# Editing a nanobody against an Acer pentatricopeptide repeat protein

The nanobody covers a mostly helical surface of a pentatricopeptide repeat-containing protein from Acer, where aromatic and aliphatic side chains lie among polar and charged ones. All structures and binding effects here are computed predictions rather than measurements.

Target sequence: MYAESGEAESARKVFSDLKRKDTMAWTSMIIGLAMHGHGEEALSTFKRMQEDATVSPDQITYIGVLCACSHVGLVEKGQRHFTEMINVYGIEPTIEHYGCMVDLLSRAGYFEEAERLFRKQQQL

Starting nanobody: QVQLQESGGGLVQPGGSLRLSCAASGSILDFFAVGWYRQPPGKQREWVATILSLDYKEYADSVKGRFAISRDNAKNTVYLQMNDLKPEDTAVYYCNANFARDESWGQGTQVTVSS

A model of the two together, with the target as the first chain:
Amino acid sequence: MYAESGEAESARKVFSDLKRKDTMAWTSMIIGLAMHGHGEEALSTFKRMQEDATVSPDQITYIGVLCACSHVGLVEKGQRHFTEMINVYGIEPTIEHYGCMVDLLSRAGYFEEAERLFRKQQQL
Amino acid sequence: QVQLQESGGGLVQPGGSLRLSCAASGSILDFFAVGWYRQPPGKQREWVATILSLDYKEYADSVKGRFAISRDNAKNTVYLQMNDLKPEDTAVYYCNANFARDESWGQGTQVTVSS
Repeated sequence: MYAESGEAESARKVFSDLKRKDTMAWTSMIIGLAMHGHGEEALSTFKRMQEDATVSPDQITYIGVLCACSHVGLVEKGQRHFTEMINVYGIEPTIEHYGCMVDLLSRAGYFEEAERLFRKQQQL
Repeated sequence: QVQLQESGGGLVQPGGSLRLSCAASGSILDFFAVGWYRQPPGKQREWVATILSLDYKEYADSVKGRFAISRDNAKNTVYLQMNDLKPEDTAVYYCNANFARDESWGQGTQVTVSS
């Protein structure tokens, strides 16, 4: 879905031209933006998804959202979205979601906390 | 495996206060999320409050402003301070610690708010 720079403009245009965007379309765009260094745009896209009453975020959507928070270094926002996933949408966190949160802590400089949690995760 | 033990429940008048404790048998720092849940009589278990590893805290709307979650890492204990208690707060309160595939629940402690 999301591609390198020249193809990124094509992906954005395809997404923009969709008449109806389902959860998969929103999620694919969010993840693509997050993975290619456009974390703030991914979060803006997620906010627009939340404003669409016909769709709902799922577990995969939140992997993209938390990944975006981690890459930009938004610790508070990442924590807020993590709890929102559970409390608003009833989505149970998976190993991948916790991995995103450990990565967020590490990138934001909370090295002791991140290392402790990372070691625990690897023992499981 | 980490075991969790809740304590501090009891019978209290409306408007009263209780402090619940959740003591862990191992390091509470090994869990990213620690939370309190409650099961009112005849209802499904519902979320009350969560504290994350950096002390980020969130509360259910029904308890916001009345309840406070906190953590003492040296004692491996998480607390729930419950103020201005109401009859609808009556429930069994459970502590949960969670990280990746490692999840632990306590046995629960009864809180009853009755005049």

Residues are numbered sequentially along each chain, not by an antibody scheme. Each variant is compared with the parent sequence, the best design up to that point.

## E58D

Problem: With E58D in CDR2, is the binder predicted to hold the target more firmly?

Solution: Yes, more firmly. The binder's E58 rests against target T83, and the shorter aspartate keeps that contact while adding a hydrogen bond. This may outweigh the loss of binder R101's hydrogen bond to the backbone of target L124. E58D joins the parent sequence.

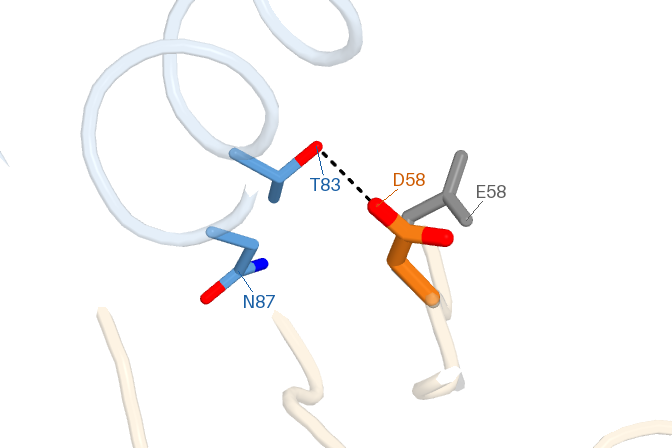
E58D near target T83 and N87, with the old side chain gray, the new one orange and target residues blue. Throughout, dashed lines are the polar contacts of just the one model drawn; only those that persist from model to model count as bonds in the text.

## L52I

Problem: Is L52I in CDR2 a predicted gain, loss or wash?

Solution: A large loss. Leucine lies against target Q79, F82 and T83, whereas isoleucine misses F82. Branching nearer the backbone probably fits this spot poorly. Binder S53 gains hydrogen bonds to target Q79, but the binder's L29 and D30 lose their contacts with target R116 and K120. L52 stays.

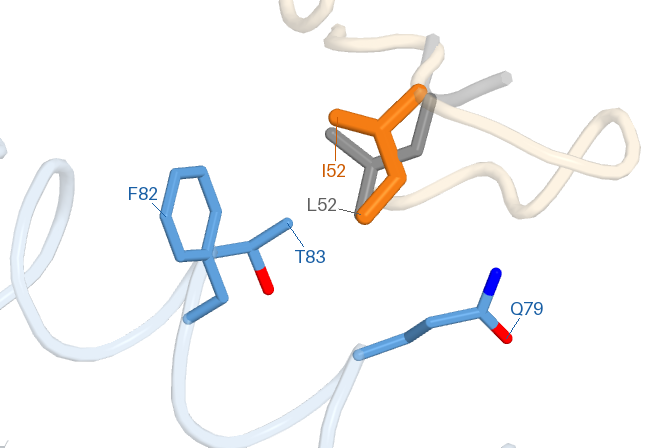
L52I beside target Q79, F82 and T83.

## D58H

Problem: What does D58H do to predicted binding strength?

Solution: It falls sharply. The parent's aspartate hydrogen-bonds to target T83, while the histidine variant cannot be placed reliably on the target. A bulkier ring without the negative charge may be unable to stand in for it. D58 stays.

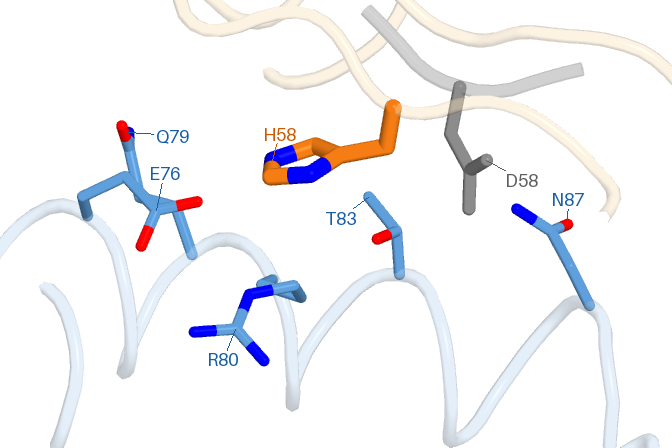
D58H with target E76, Q79, R80, T83 and N87.

## L52D

Problem: Would L52D tighten the modelled grip?

Solution: No, it loosens it greatly. Leucine's contacts with target Q79, F82 and T83 give way to an uncertain binding position. Burying a carboxylate beside a phenyl ring is probably costly, and the edit is dropped.

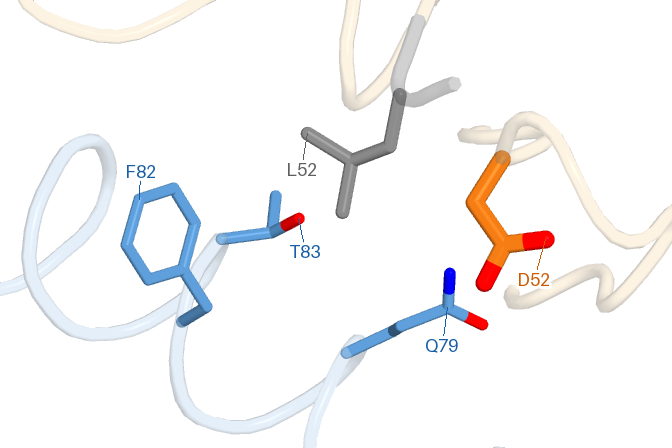
L52D with target Q79, F82 and T83.

## D58K and N98Y

Problem: D58K comes with N98Y in CDR3. Should we expect a gain, a loss or a wash?

Solution: A large loss. In the parent, binder D58 hydrogen-bonds to target T83, and binder N98 to target Y98. The variant has no dependable placement. Either the reversed charge or the added ring could be responsible, and neither edit is kept.

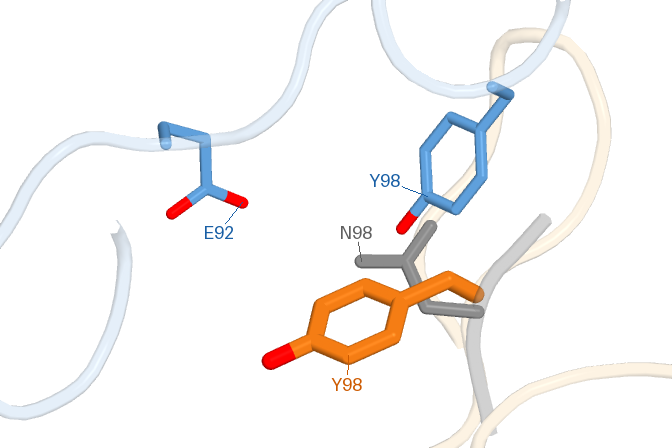
N98Y near target E92 and Y98, with the variant laid onto the parent's pose.

## S53T

Problem: How does S53T in CDR2 affect computed binding strength?

Solution: It increases. Serine and threonine both touch target E113, so the direct contact does not explain it. Elsewhere, target R116 gains a hydrogen bond from binder S27 and a salt bridge from binder D30, and binder D58 hydrogen-bonds to target N87. The extra methyl may settle the loop in a way that favors these bonds. S53T is carried forward.

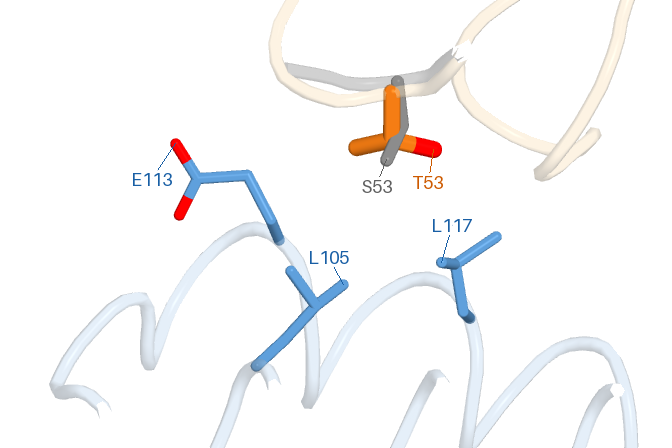
S53T among target L105, E113 and L117.

## S27D and F99D

Problem: With S27D in CDR1 and F99D in CDR3, is a firmer hold predicted?

Solution: No, a far weaker one. Binder position 27 trades its hydrogen bond to target R116 for a salt bridge. However, F99 nestles among target Y98, V102, L117, K120 and Q121, and aspartate only grazes K120. The binder shifts, and its F32 leaves target Y98 and M101. Losing the ring is the likelier cause, though neither edit is tested alone. Both are dropped.

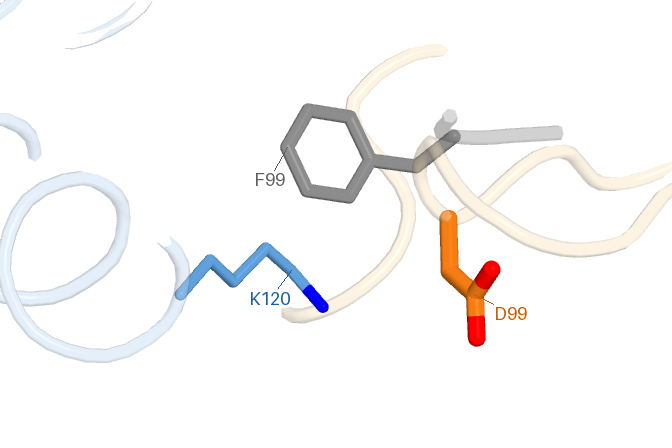
F99D near target K120, with the parent laid onto the new pose.

## F32G and L52M

Problem: Do F32G in CDR1 and L52M make a modelled gain, loss or wash?

Solution: A large loss. Methionine keeps leucine's three target partners. The binder's F32 covers target F82, Y98, M101 and L117, while glycine merely brushes Y98 and L117, and the polar bonds to target R116 vanish. An emptied hydrophobic patch is a plausible cause, but methionine may contribute. The parent sequence stands.

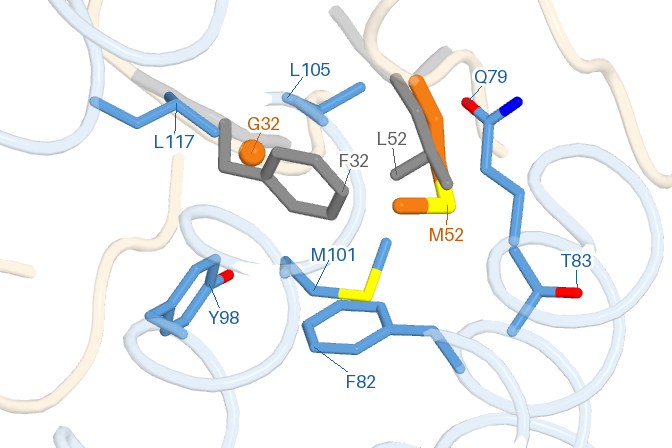
F32G and L52M with target Q79, F82, T83, Y98, M101, L105 and L117.

## R101K

Problem: What is the predicted impact of R101K in CDR3?

Solution: Binding strength is about the same. Both long, positive side chains lean on target I95, which suggests that this contact does not need arginine's particular tip. R101 stays.

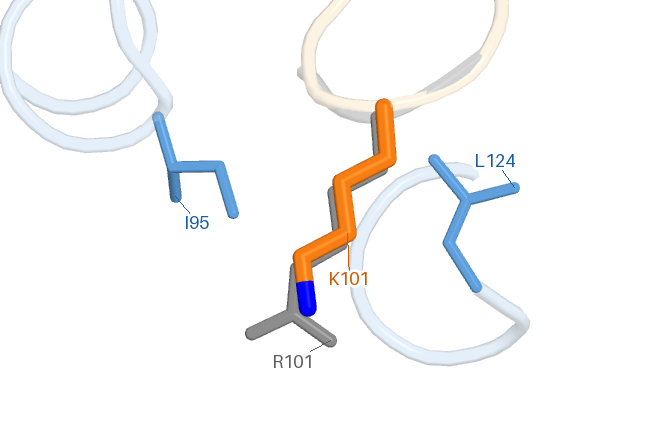
R101K near target I95 and L124.

## L29F and D102E

Problem: Would L29F in CDR1 and D102E in CDR3 give a firmer predicted hold?

Solution: No, a weaker one. Binder L29 touches target R116, and binder D102 touches target L124 and forms a salt bridge with K120. Neither replacement keeps a stable contact, and the binder shifts. Both are larger, so fit may matter even when charge is preserved. The parent sequence is unchanged.

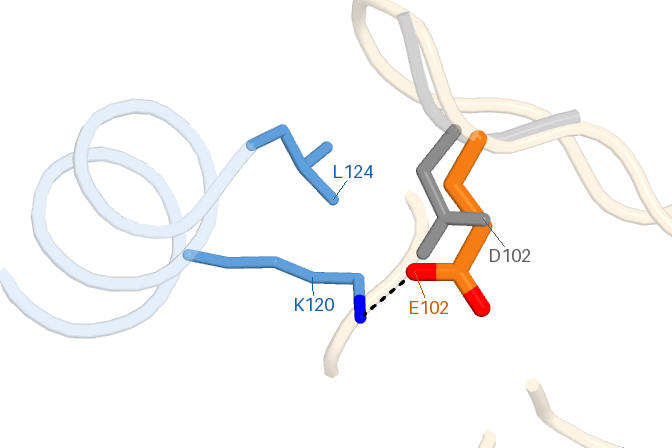
D102E near target K120 and L124.

## D30L and D58N

Problem: Are D30L in CDR1 and D58N an expected gain, loss or wash?

Solution: A large loss. Binder D30 forms a salt bridge with target R116, and binder D58 hydrogen-bonds to target T83 and N87. With both carboxylates gone, no reliable binding arrangement emerges. Either or both may matter, and both aspartates stay.

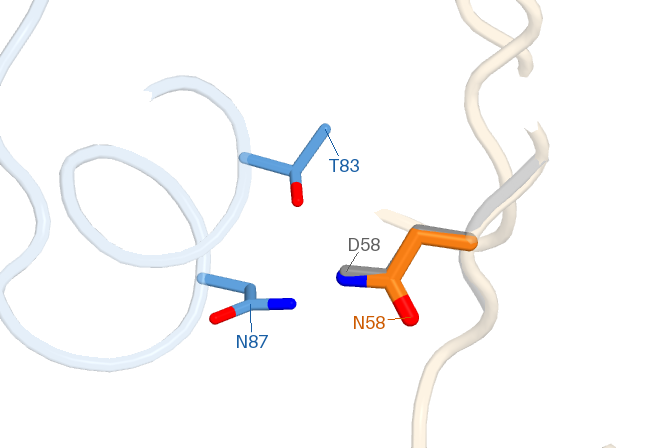
D58N near target T83 and N87, with the variant laid onto the parent's pose.

## Y56F and D102K

Problem: How does Y56F in CDR2, together with D102K, change modelled binding strength?

Solution: It drops steeply. Phenylalanine keeps tyrosine's contacts with target E76, Q79, R80 and T83. Lysine loses aspartate's salt bridge to target K120 and hardly reaches L124. Repulsion between the lysines is a reasonable suspect, although the missing hydroxyl could also count. Neither edit is kept.

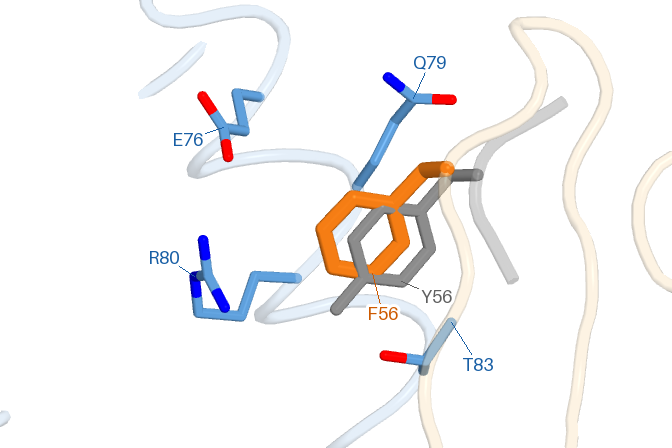
Y56F against target E76, Q79, R80 and T83.

## Y56L

Problem: Is the binder predicted to hold on more firmly with Y56L?

Solution: No, less firmly. Leucine keeps target E76, Q79 and R80 but misses T83, and nearby binder L52 loses target F82. A broad ring probably spans this helix face better, so Y56 stays.

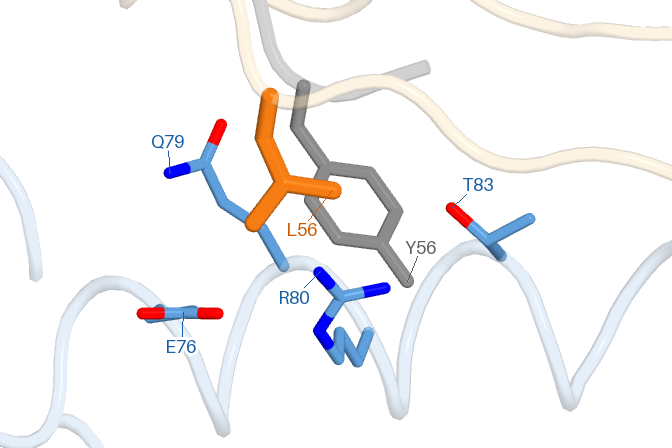
Y56L against target E76, Q79, R80 and T83.

## L54I and N98R

Problem: Do L54I in CDR2 and N98R add up to a predicted gain, loss or wash?

Solution: A gain. Isoleucine keeps leucine's contacts with target L105, Y110 and E113 and adds Q79. Arginine exchanges asparagine's hydrogen bond to target Y98 for a salt bridge with E92, an acidic loop residue on the target. Binder R101 also regains its hydrogen bond to the backbone of target L124. Better packing, charge pairing or both may explain the result, and both edits join the parent sequence.

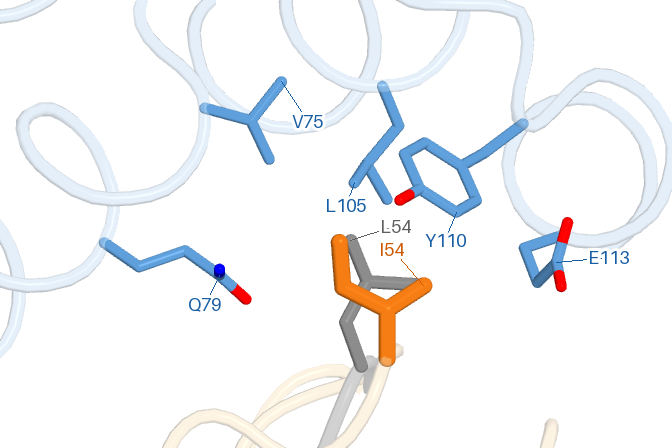
L54I among target V75, Q79, L105, Y110 and E113.

## A100G and R101I

Problem: What do A100G and R101I in CDR3 do to expected binding strength?

Solution: It decreases. Alanine only skims the target, and glycine makes a backbone hydrogen bond to target Y98. Isoleucine touches target T94, giving up arginine's contact with I95 and its bond to L124. The polar bonds to target R116 also disappear. Shorter reach or a looser loop may be responsible, and both edits are dropped.

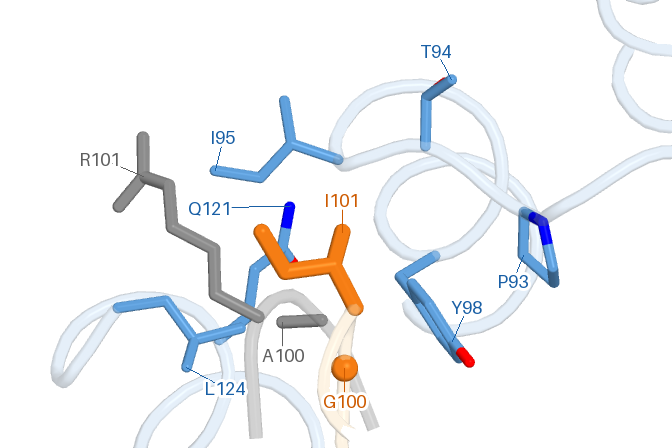
A100G and R101I with target P93, T94, I95, Y98, Q121 and L124.

## T50S and R101I

Problem: With T50S in CDR2 alongside R101I, is the computed hold firmer?

Solution: No, it is weaker. Threonine's light touch on target T83 and N87 fades with serine, and isoleucine finds no lasting partner in place of target I95 and L124. Both variants containing R101I decline while lysine is tolerated, hinting that this position prefers a long, positive side chain, though R101I never appears alone. The parent sequence stands.

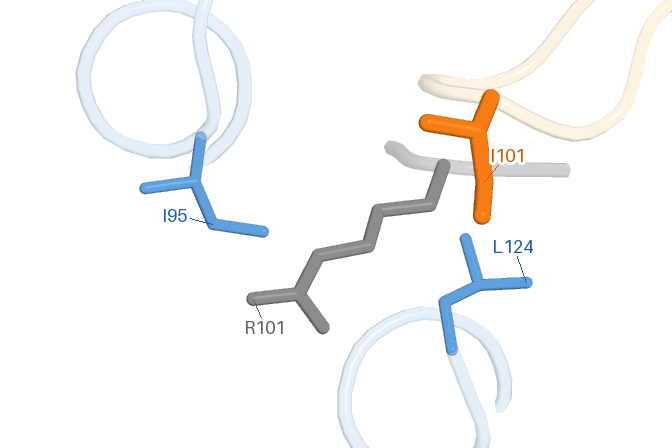
R101I near target I95 and L124.

## F32T

Problem: Is F32T a modelled gain, loss or wash?

Solution: A large loss. Phenylalanine sits against target F82, Y98 and M101, and with threonine the binder's position becomes uncertain. A small polar side chain probably cannot cover this hydrophobic patch. F32 stays.

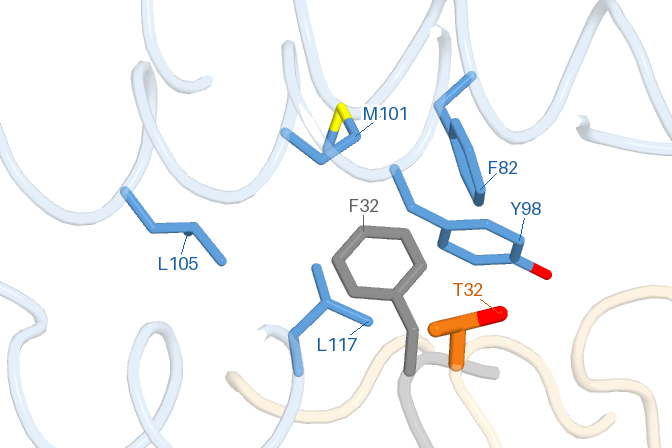
F32T with target F82, Y98, M101, L105 and L117.

## What this target wants from a binder

The best design carries S53T, L54I, E58D and N98R. It is predicted to bind far better than the starting nanobody, with a confidently modelled interface.

Final sequence: QVQLQESGGGLVQPGGSLRLSCAASGSILDFFAVGWYRQPPGKQREWVATILTIDYKDYADSVKGRFAISRDNAKNTVYLQMNDLKPEDTAVYYCNARFARDESWGQGTQVTVSS

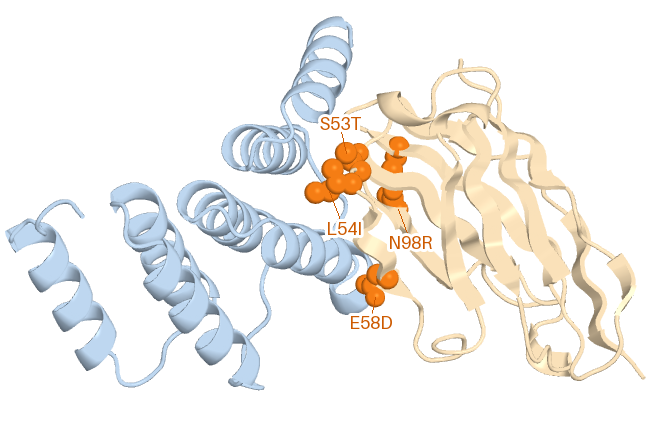
The final complex, with the target pale blue, the binder pale orange and side chains that differ from the start as orange spheres.

The predictions favor a hydrophobic center, with binder F32 on target F82, Y98 and M101, and binder F99 beside target V102 and L117. In CDR2 they favor leucine at 52, threonine at 53, a ring at 56 and a short acid at 58, facing target T83.

Around that center, they favor complementary charges, with binder D30 meeting target R116 and binder D102 meeting target K120. Binder R98, opposite target E92, is supported only in combination with I54. Arginine or lysine suits binder position 101.

The predictions disfavor small or polar replacements for the two central phenylalanines, isoleucine or aspartate at 52, and histidine at 58. Every variant that removes the negative charge at binder position 30, 58 or 102 also fares much worse in the models, although most of those carry a second edit.